Designing a nanobody against a 2Fe-2S ferredoxin

The target is a 2Fe-2S ferredoxin from Alphaproteobacteria: MKIFAKDRDGKEIEIEGRDGWTIMEMLREAGLPITAECGGACACATCHVYIDPEWVEKLTPASDMEVDMLDMALAVEPNSRLSCQLTCSEELDGIKVTLAPE

The binder starts as this nanobody: QVQLVESGGRLVQTGGSLRLSCAASGDTFSIDYTGWFRQAPGKEREFVAAIFYGRGSIYYADSVAGRFTISRDNAKNTVALQMNSLKPEDTAIYYCAAADRRTRFGYGGYWGQGTQVTVSS

The site on the target combines a helical stretch (Met65, Asp68, Met69, Asp71, Met72) with a cysteine-rich loop region running from Thr35 to Thr46, plus Ala73, Leu74 and Glu102. Numbering is sequential along each chain and follows no antibody scheme. All structures and outcomes here are computed predictions, untested by experiment.

Each design mutates the reference, meaning the best nanobody so far, in its binding loops CDR1, CDR2 or CDR3.

Problem: What happens when CDR2 takes the mutations F52Q and R55K?

Solution: Predicted binding is weaker. In the reference, Phe52 rests against the target's Asp68, Met69 and Met72, while Arg55 forms a salt bridge with Asp68. Lysine keeps the charge, but glutamine may be a poor partner for methionines. The design has no reliable pose, and neither mutation is tested alone.

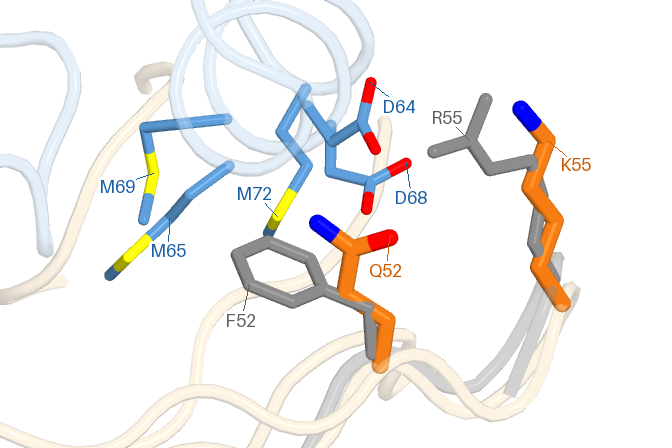
F52Q and R55K laid onto the reference pose, with old side chains gray, new ones orange and target residues, including Asp68, Met69 and Met72, blue. Throughout, dashed lines are the polar contacts of just the one model drawn; the discussion ignores those that don't recur across predictions.

Problem: How does Y59G in CDR2 fare alongside F105Y in CDR3?

Solution: The pair comes out behind in the prediction. Tyr59 lies along the target's Asp64, Met65 and Asp68 and hydrogen bonds to them, while Phe105 meets Leu74, Pro101 and Glu102. Glycine removes a whole side chain and tyrosine adds a polar hydroxyl. Either could matter, since the new contacts are uncertain.

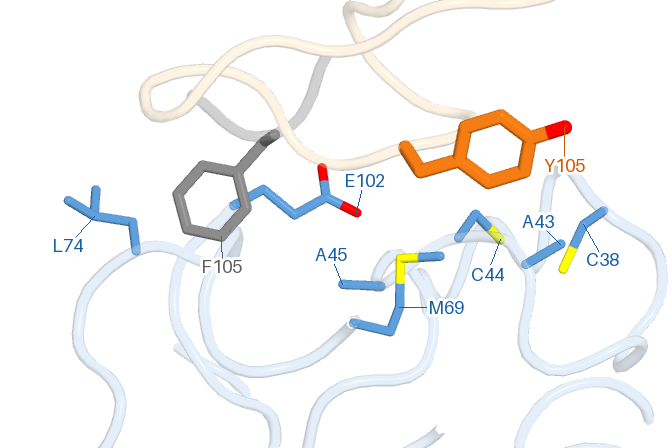
F105Y overlaid on the reference pose, with target residues including Leu74 and Glu102.

Problem: Y59R and Y107K put positive charges in CDR2 and CDR3. Which way does the prediction move?

Solution: Predicted affinity falls. The design gives up the Tyr59 ring beside the target's Asp68 and the Tyr107 ring against Cys44, Ala45 and Thr46. No dependable pose emerges, but complementing the target's acidic residues is apparently not enough to make up for this.

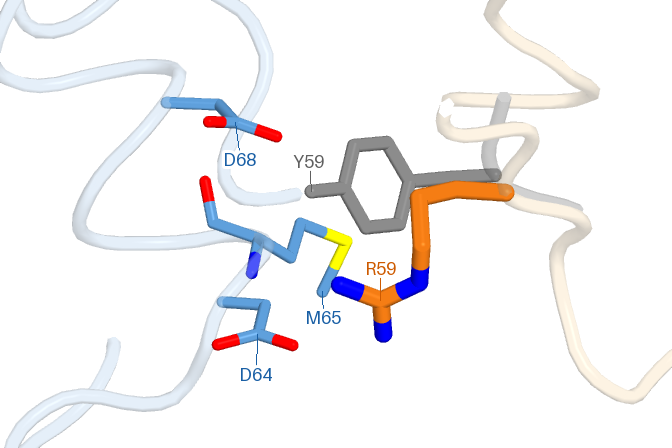
Y59R with the target's Asp64, Met65 and Asp68.

Problem: What does Y59W, a larger aromatic residue in CDR2, do alone?

Solution: This design is expected to be a weaker binder. Tryptophan lacks the hydroxyl that Tyr59 can offer the target's Asp68, and it needs more room near Met65. Either difference might explain the result, though the new ring cannot be placed with confidence.

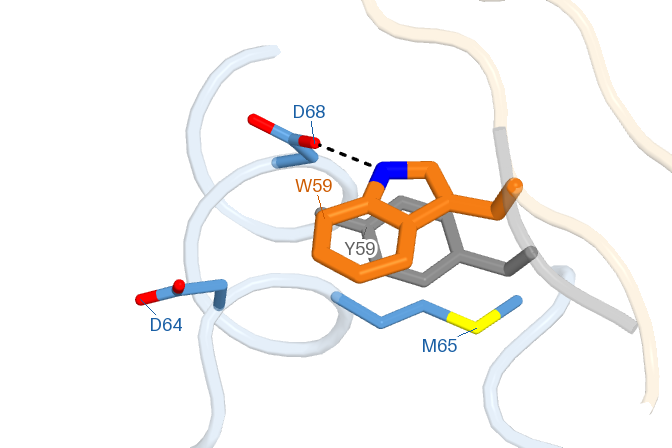
Y59W beside the target's Asp64, Met65 and Asp68.

Problem: F52Y and S57Y add tyrosines to CDR2. What follows?

Solution: Predicted binding weakens. Ser57 in the reference hydrogen bonds to the target's Asp68, which Phe52 also touches. Extra bulk may crowd this part of the helix, although there is no trustworthy pose to confirm it.

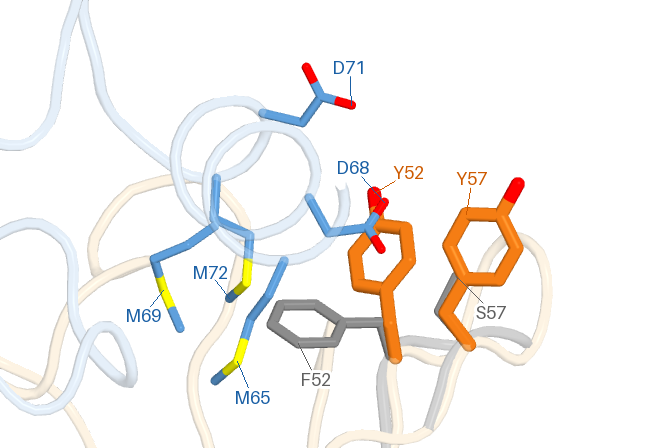
F52Y and S57Y laid onto the reference pose, near the target's Met65, Asp68, Met69 and Met72.

Problem: What is the effect of replacing arginines in CDR2 and CDR3 through R55L and R104T?

Solution: The prediction puts this design behind. Leucine cannot reproduce the salt bridge from Arg55 to the target's Asp68, and threonine may be too short to reach the backbone of Met72 and Ala73 as Arg104 does. Where the new side chains settle is unclear.

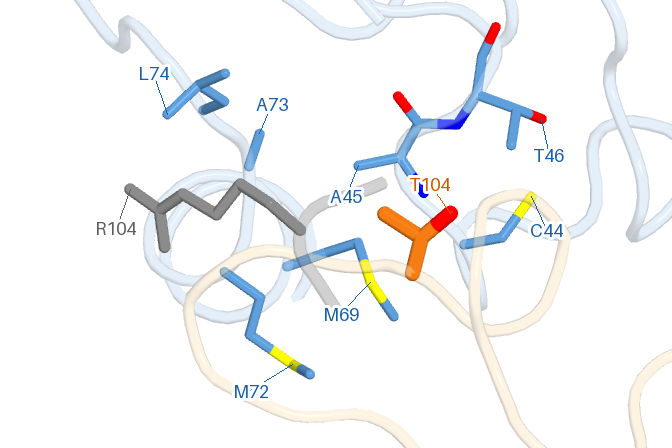
R104T superimposed on the reference pose, with the target's Met72, Ala73 and Leu74.

Problem: How do Y33F in CDR1 and Y107E in CDR3 compare with the reference?

Solution: Predicted affinity drops. Phenylalanine lacks the hydroxyl for the hydrogen bond from Tyr33 to the target's Ala43 backbone. Glutamate replaces the ring against Cys44, Ala45 and Thr46 with a negative charge, which nearby Glu37 may repel. With the pose unresolved, both explanations stay open.

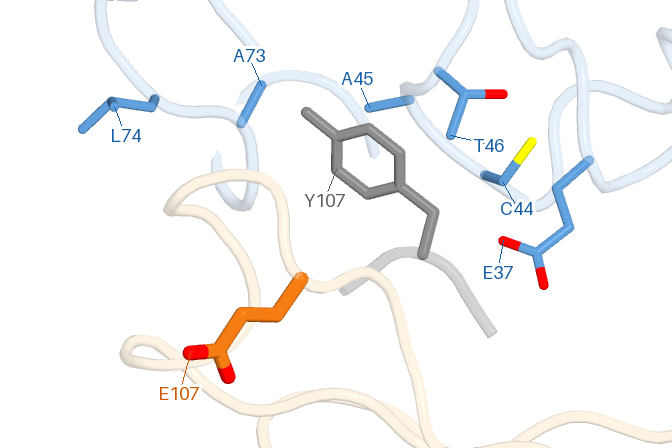
Y107E on the reference pose, with the target's Glu37, Cys44, Ala45 and Thr46.

Problem: Suppose CDR2 takes F52E and CDR3 takes Y107Q. What is the outcome?

Solution: A weaker binder is expected. Flexible polar side chains replace the rings that cover the target's helix and cysteine-rich loop. Glu52 could also repel the target's Asp68, but this is inferred from the reference, because the design finds no convincing placement.

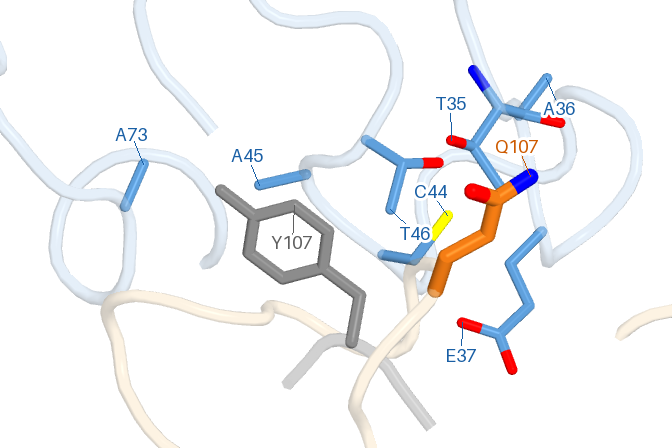
Y107Q laid onto the reference pose, among the target's Thr35, Glu37, Cys44 and Thr46.

Problem: What comes of F105H, a smaller, more polar ring in CDR3?

Solution: Predicted binding is about the same, and the reference stays. His105 keeps contact with the target's Glu102 but leaves Leu74 and Pro101, and the binder's Tyr107 loses touch with Thr46. Those contacts seem to contribute little in this pose.

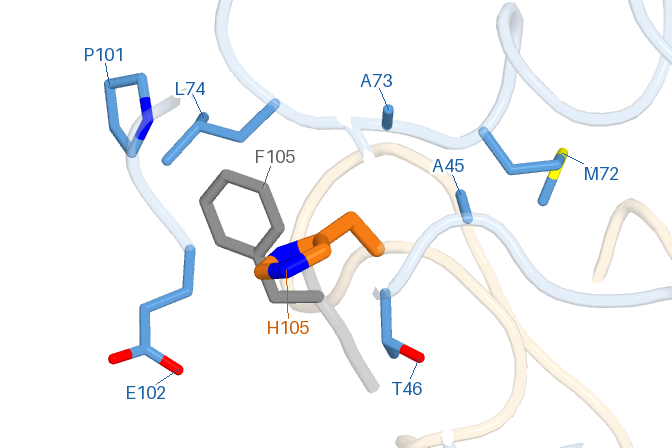
F105H with target residues including Leu74, Pro101 and Glu102.

Problem: Where does a design with F52N in CDR2 and R104I in CDR3 land?

Solution: It comes out behind in the prediction, without a reliable pose. Asparagine offers less nonpolar surface than Phe52 to the target's Met69 and Met72. An isoleucine side chain cannot hydrogen bond to the backbone of Met72 and Ala73 as Arg104 does. Either loss may be responsible.

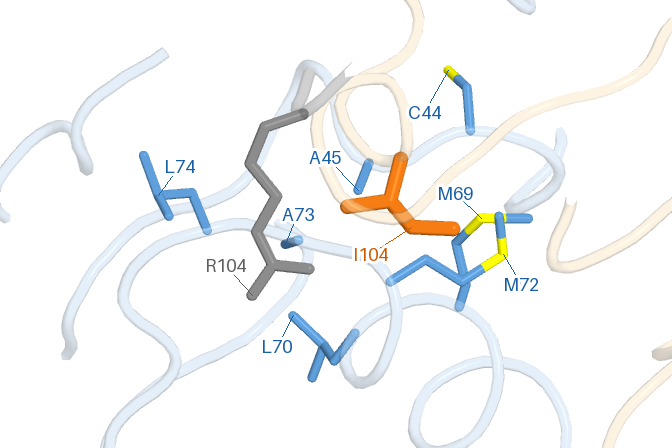
R104I overlaid on the reference pose, near the target's Met72, Ala73 and Leu74.

Problem: R101T shortens a CDR3 side chain and removes its charge. How does the design do?

Solution: Predicted affinity is essentially unchanged, so the mutation is not kept. Arg101 only grazes the target's Asp71, and Thr101 only brushes Met72, which suggests a peripheral position. The binder's Tyr107 again loses its contact with the target's Thr46.

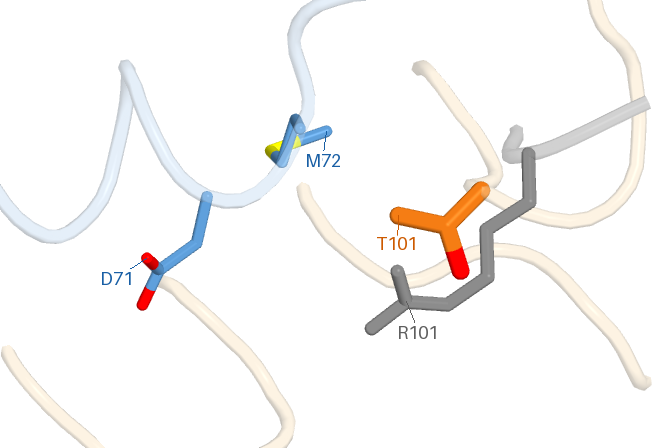
R101T beside the target's Asp71 and Met72.

Problem: What happens when G108Y replaces a CDR3 glycine with a large ring?

Solution: Predicted binding is stronger, and this design becomes the reference. Gly108 hardly reaches the target's Glu37. Tyr108 packs against Glu37 and Ala43, hydrogen bonds to the Ala43 backbone, and uses its own backbone to bond with Glu37.

Nearby, the binder's Gly106 gains backbone-to-backbone hydrogen bonds with the target's Ala45 and Met72, and Phe105 picks up contact with Ala73. The tyrosine probably fills unused space and helps seat the surrounding loop.

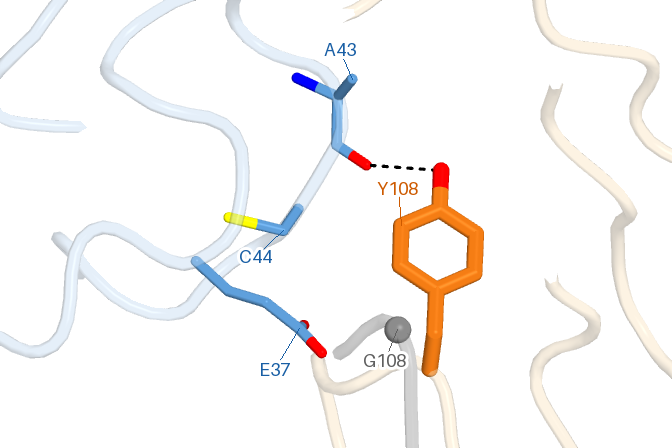
G108Y with the target's Glu37, Ala43 and Cys44.

Problem: How does the prediction respond to Y107S and Y108L, neighbours in CDR3?

Solution: The design comes out about level, and the reference keeps both tyrosines. There, Tyr107 now hydrogen bonds to the target's Thr35 and Glu102 and lies against Thr35, Glu37 and Thr46. Ser107 bonds to Glu37 instead, while Leu108 retains the backbone bond to Glu37 and shifts its packing to Cys44.

Elsewhere, the binder's Tyr33 regains its bond to the target's Ala43 backbone, while Asp32 and Phe105 lose contact with the target's Met72 and Ala73, respectively. Gains and losses may cancel.

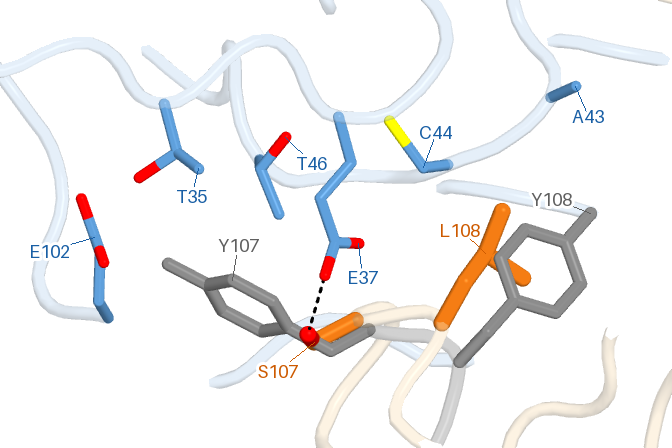
Y107S and Y108L among the target's Thr35, Glu37, Ala43, Cys44, Thr46 and Glu102.

Problem: A50F adds a ring to CDR2 while Y59I removes one. What is the net effect?

Solution: Predicted affinity rises, and both mutations join the reference. Ala50 has no steady contact, whereas Phe50 reaches the target's Ala43 and Met69. Ile59 gives up the tyrosine's hydrogen bonds to the target's Asp68 and the Asp64 backbone, and nestles against Ala41, Cys42, Ala43 and Met65.

The binder's Phe47 takes over the target's Cys38 from Phe37 and leaves Met65, and Phe52 loses contact with Met69. Nonpolar packing between the target's loop and helix plausibly outweighs the lost bonds, though the credit belongs to the pair.

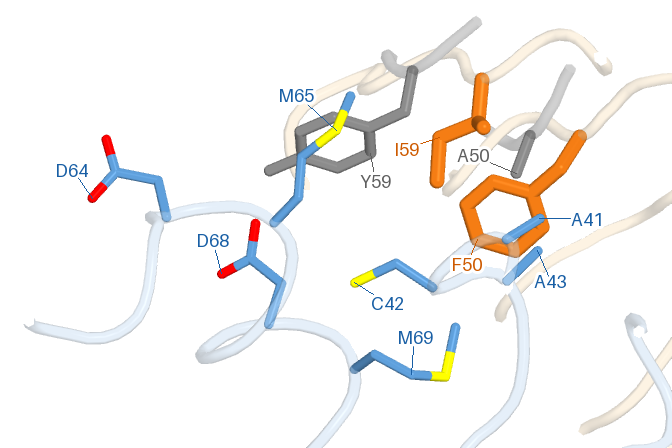
A50F and Y59I with target residues including Ala41, Cys42, Ala43, Met65 and Met69.

Problem: What do the conservative mutations R55K in CDR2 and Y107F in CDR3 do together?

Solution: The design comes out ahead in the prediction and becomes the reference. Lys55 preserves the salt bridge to the target's Asp68 and also packs against it. Phe107 gives up hydrogen bonds to the target's Thr35 and Glu102, but still covers Thr35, Glu37 and Thr46 and now leans on Glu102.

Close packing may matter more here than the hydroxyl, although the two effects cannot be separated. R55K also appears in the first design, so that setback may reflect F52Q or the different surroundings.

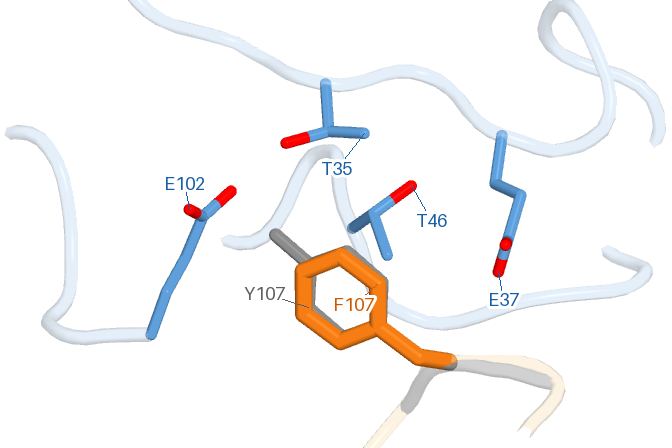
Y107F with the target's Thr35, Glu37, Thr46 and Glu102.

Problem: What results from exchanging two CDR2 phenylalanines through F50L and F52R?

Solution: Predicted binding is far weaker, and the reference stands. In it, Phe50 touches the target's Ala43, Met65 and Met69, and Phe52 touches Met65, Asp68 and Met69. Leu50 keeps only Ala43, while Arg52 lies against Asp68 and bonds to its backbone.

The binder's Ile59 also loses the target's Cys42, and Arg101 gains a bond to the Asp71 backbone. The new hydrogen bonds apparently cannot repay the lost packing on the methionines.

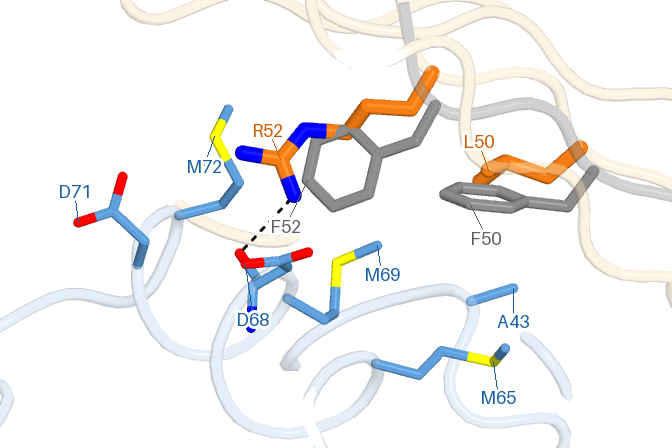
F50L and F52R with target residues including Ala43, Met65, Asp68 and Met69.

The best design overall carries A50F, R55K, Y59I, Y107F and G108Y, and is expected to be a far stronger binder than the start: QVQLVESGGRLVQTGGSLRLSCAASGDTFSIDYTGWFRQAPGKEREFVAFIFYGKGSIIYADSVAGRFTISRDNAKNTVALQMNSLKPEDTAIYYCAAADRRTRFGFYGYWGQGTQVTVSS

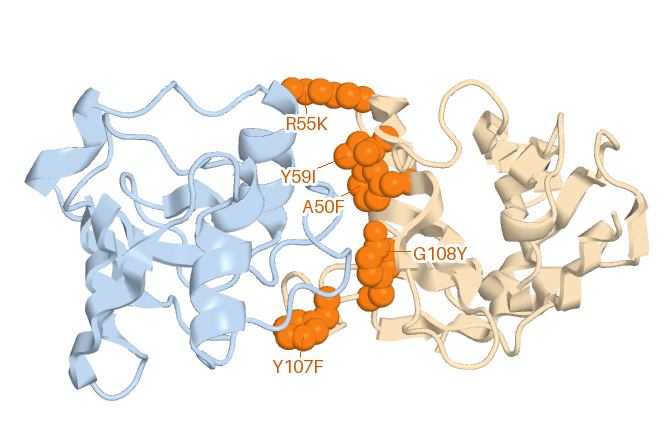
The whole final complex, with the target pale blue, the binder pale orange and side chains that differ from the start as orange spheres.

Against this target, the predictions favor nonpolar cover over the helix methionines and the adjoining loop. Aromatic residues at binder positions 33, 50 and 52 share the target's Met65, Met69 and Met72, while framework Phe47 and branched Ile59 fit around Ala43. A positive side chain at position 55, lysine in the best design, pairs with the target's Asp68.

In CDR3, they favor Tyr108 against the target's Glu37 and Ala43, the only gain traced to a single mutation, with Phe107 packed alongside and the Gly106 backbone bonded to the target's Ala45 and Met72. Serine and leucine together roughly match tyrosines at 107 and 108, so backbone bonding may count as well as ring size. Arg104 ends up paired with the target's Glu102, while positions 101 and 105 tolerate the mutations tried.

The predictions argue against tryptophan at 59 and, above all, against replacing the rings at 50 and 52 together. Every design that alters Phe52 or Arg104 falls behind, though always with a second mutation present. Added positive charge appears to be a poor substitute for close packing, even on this acidic surface.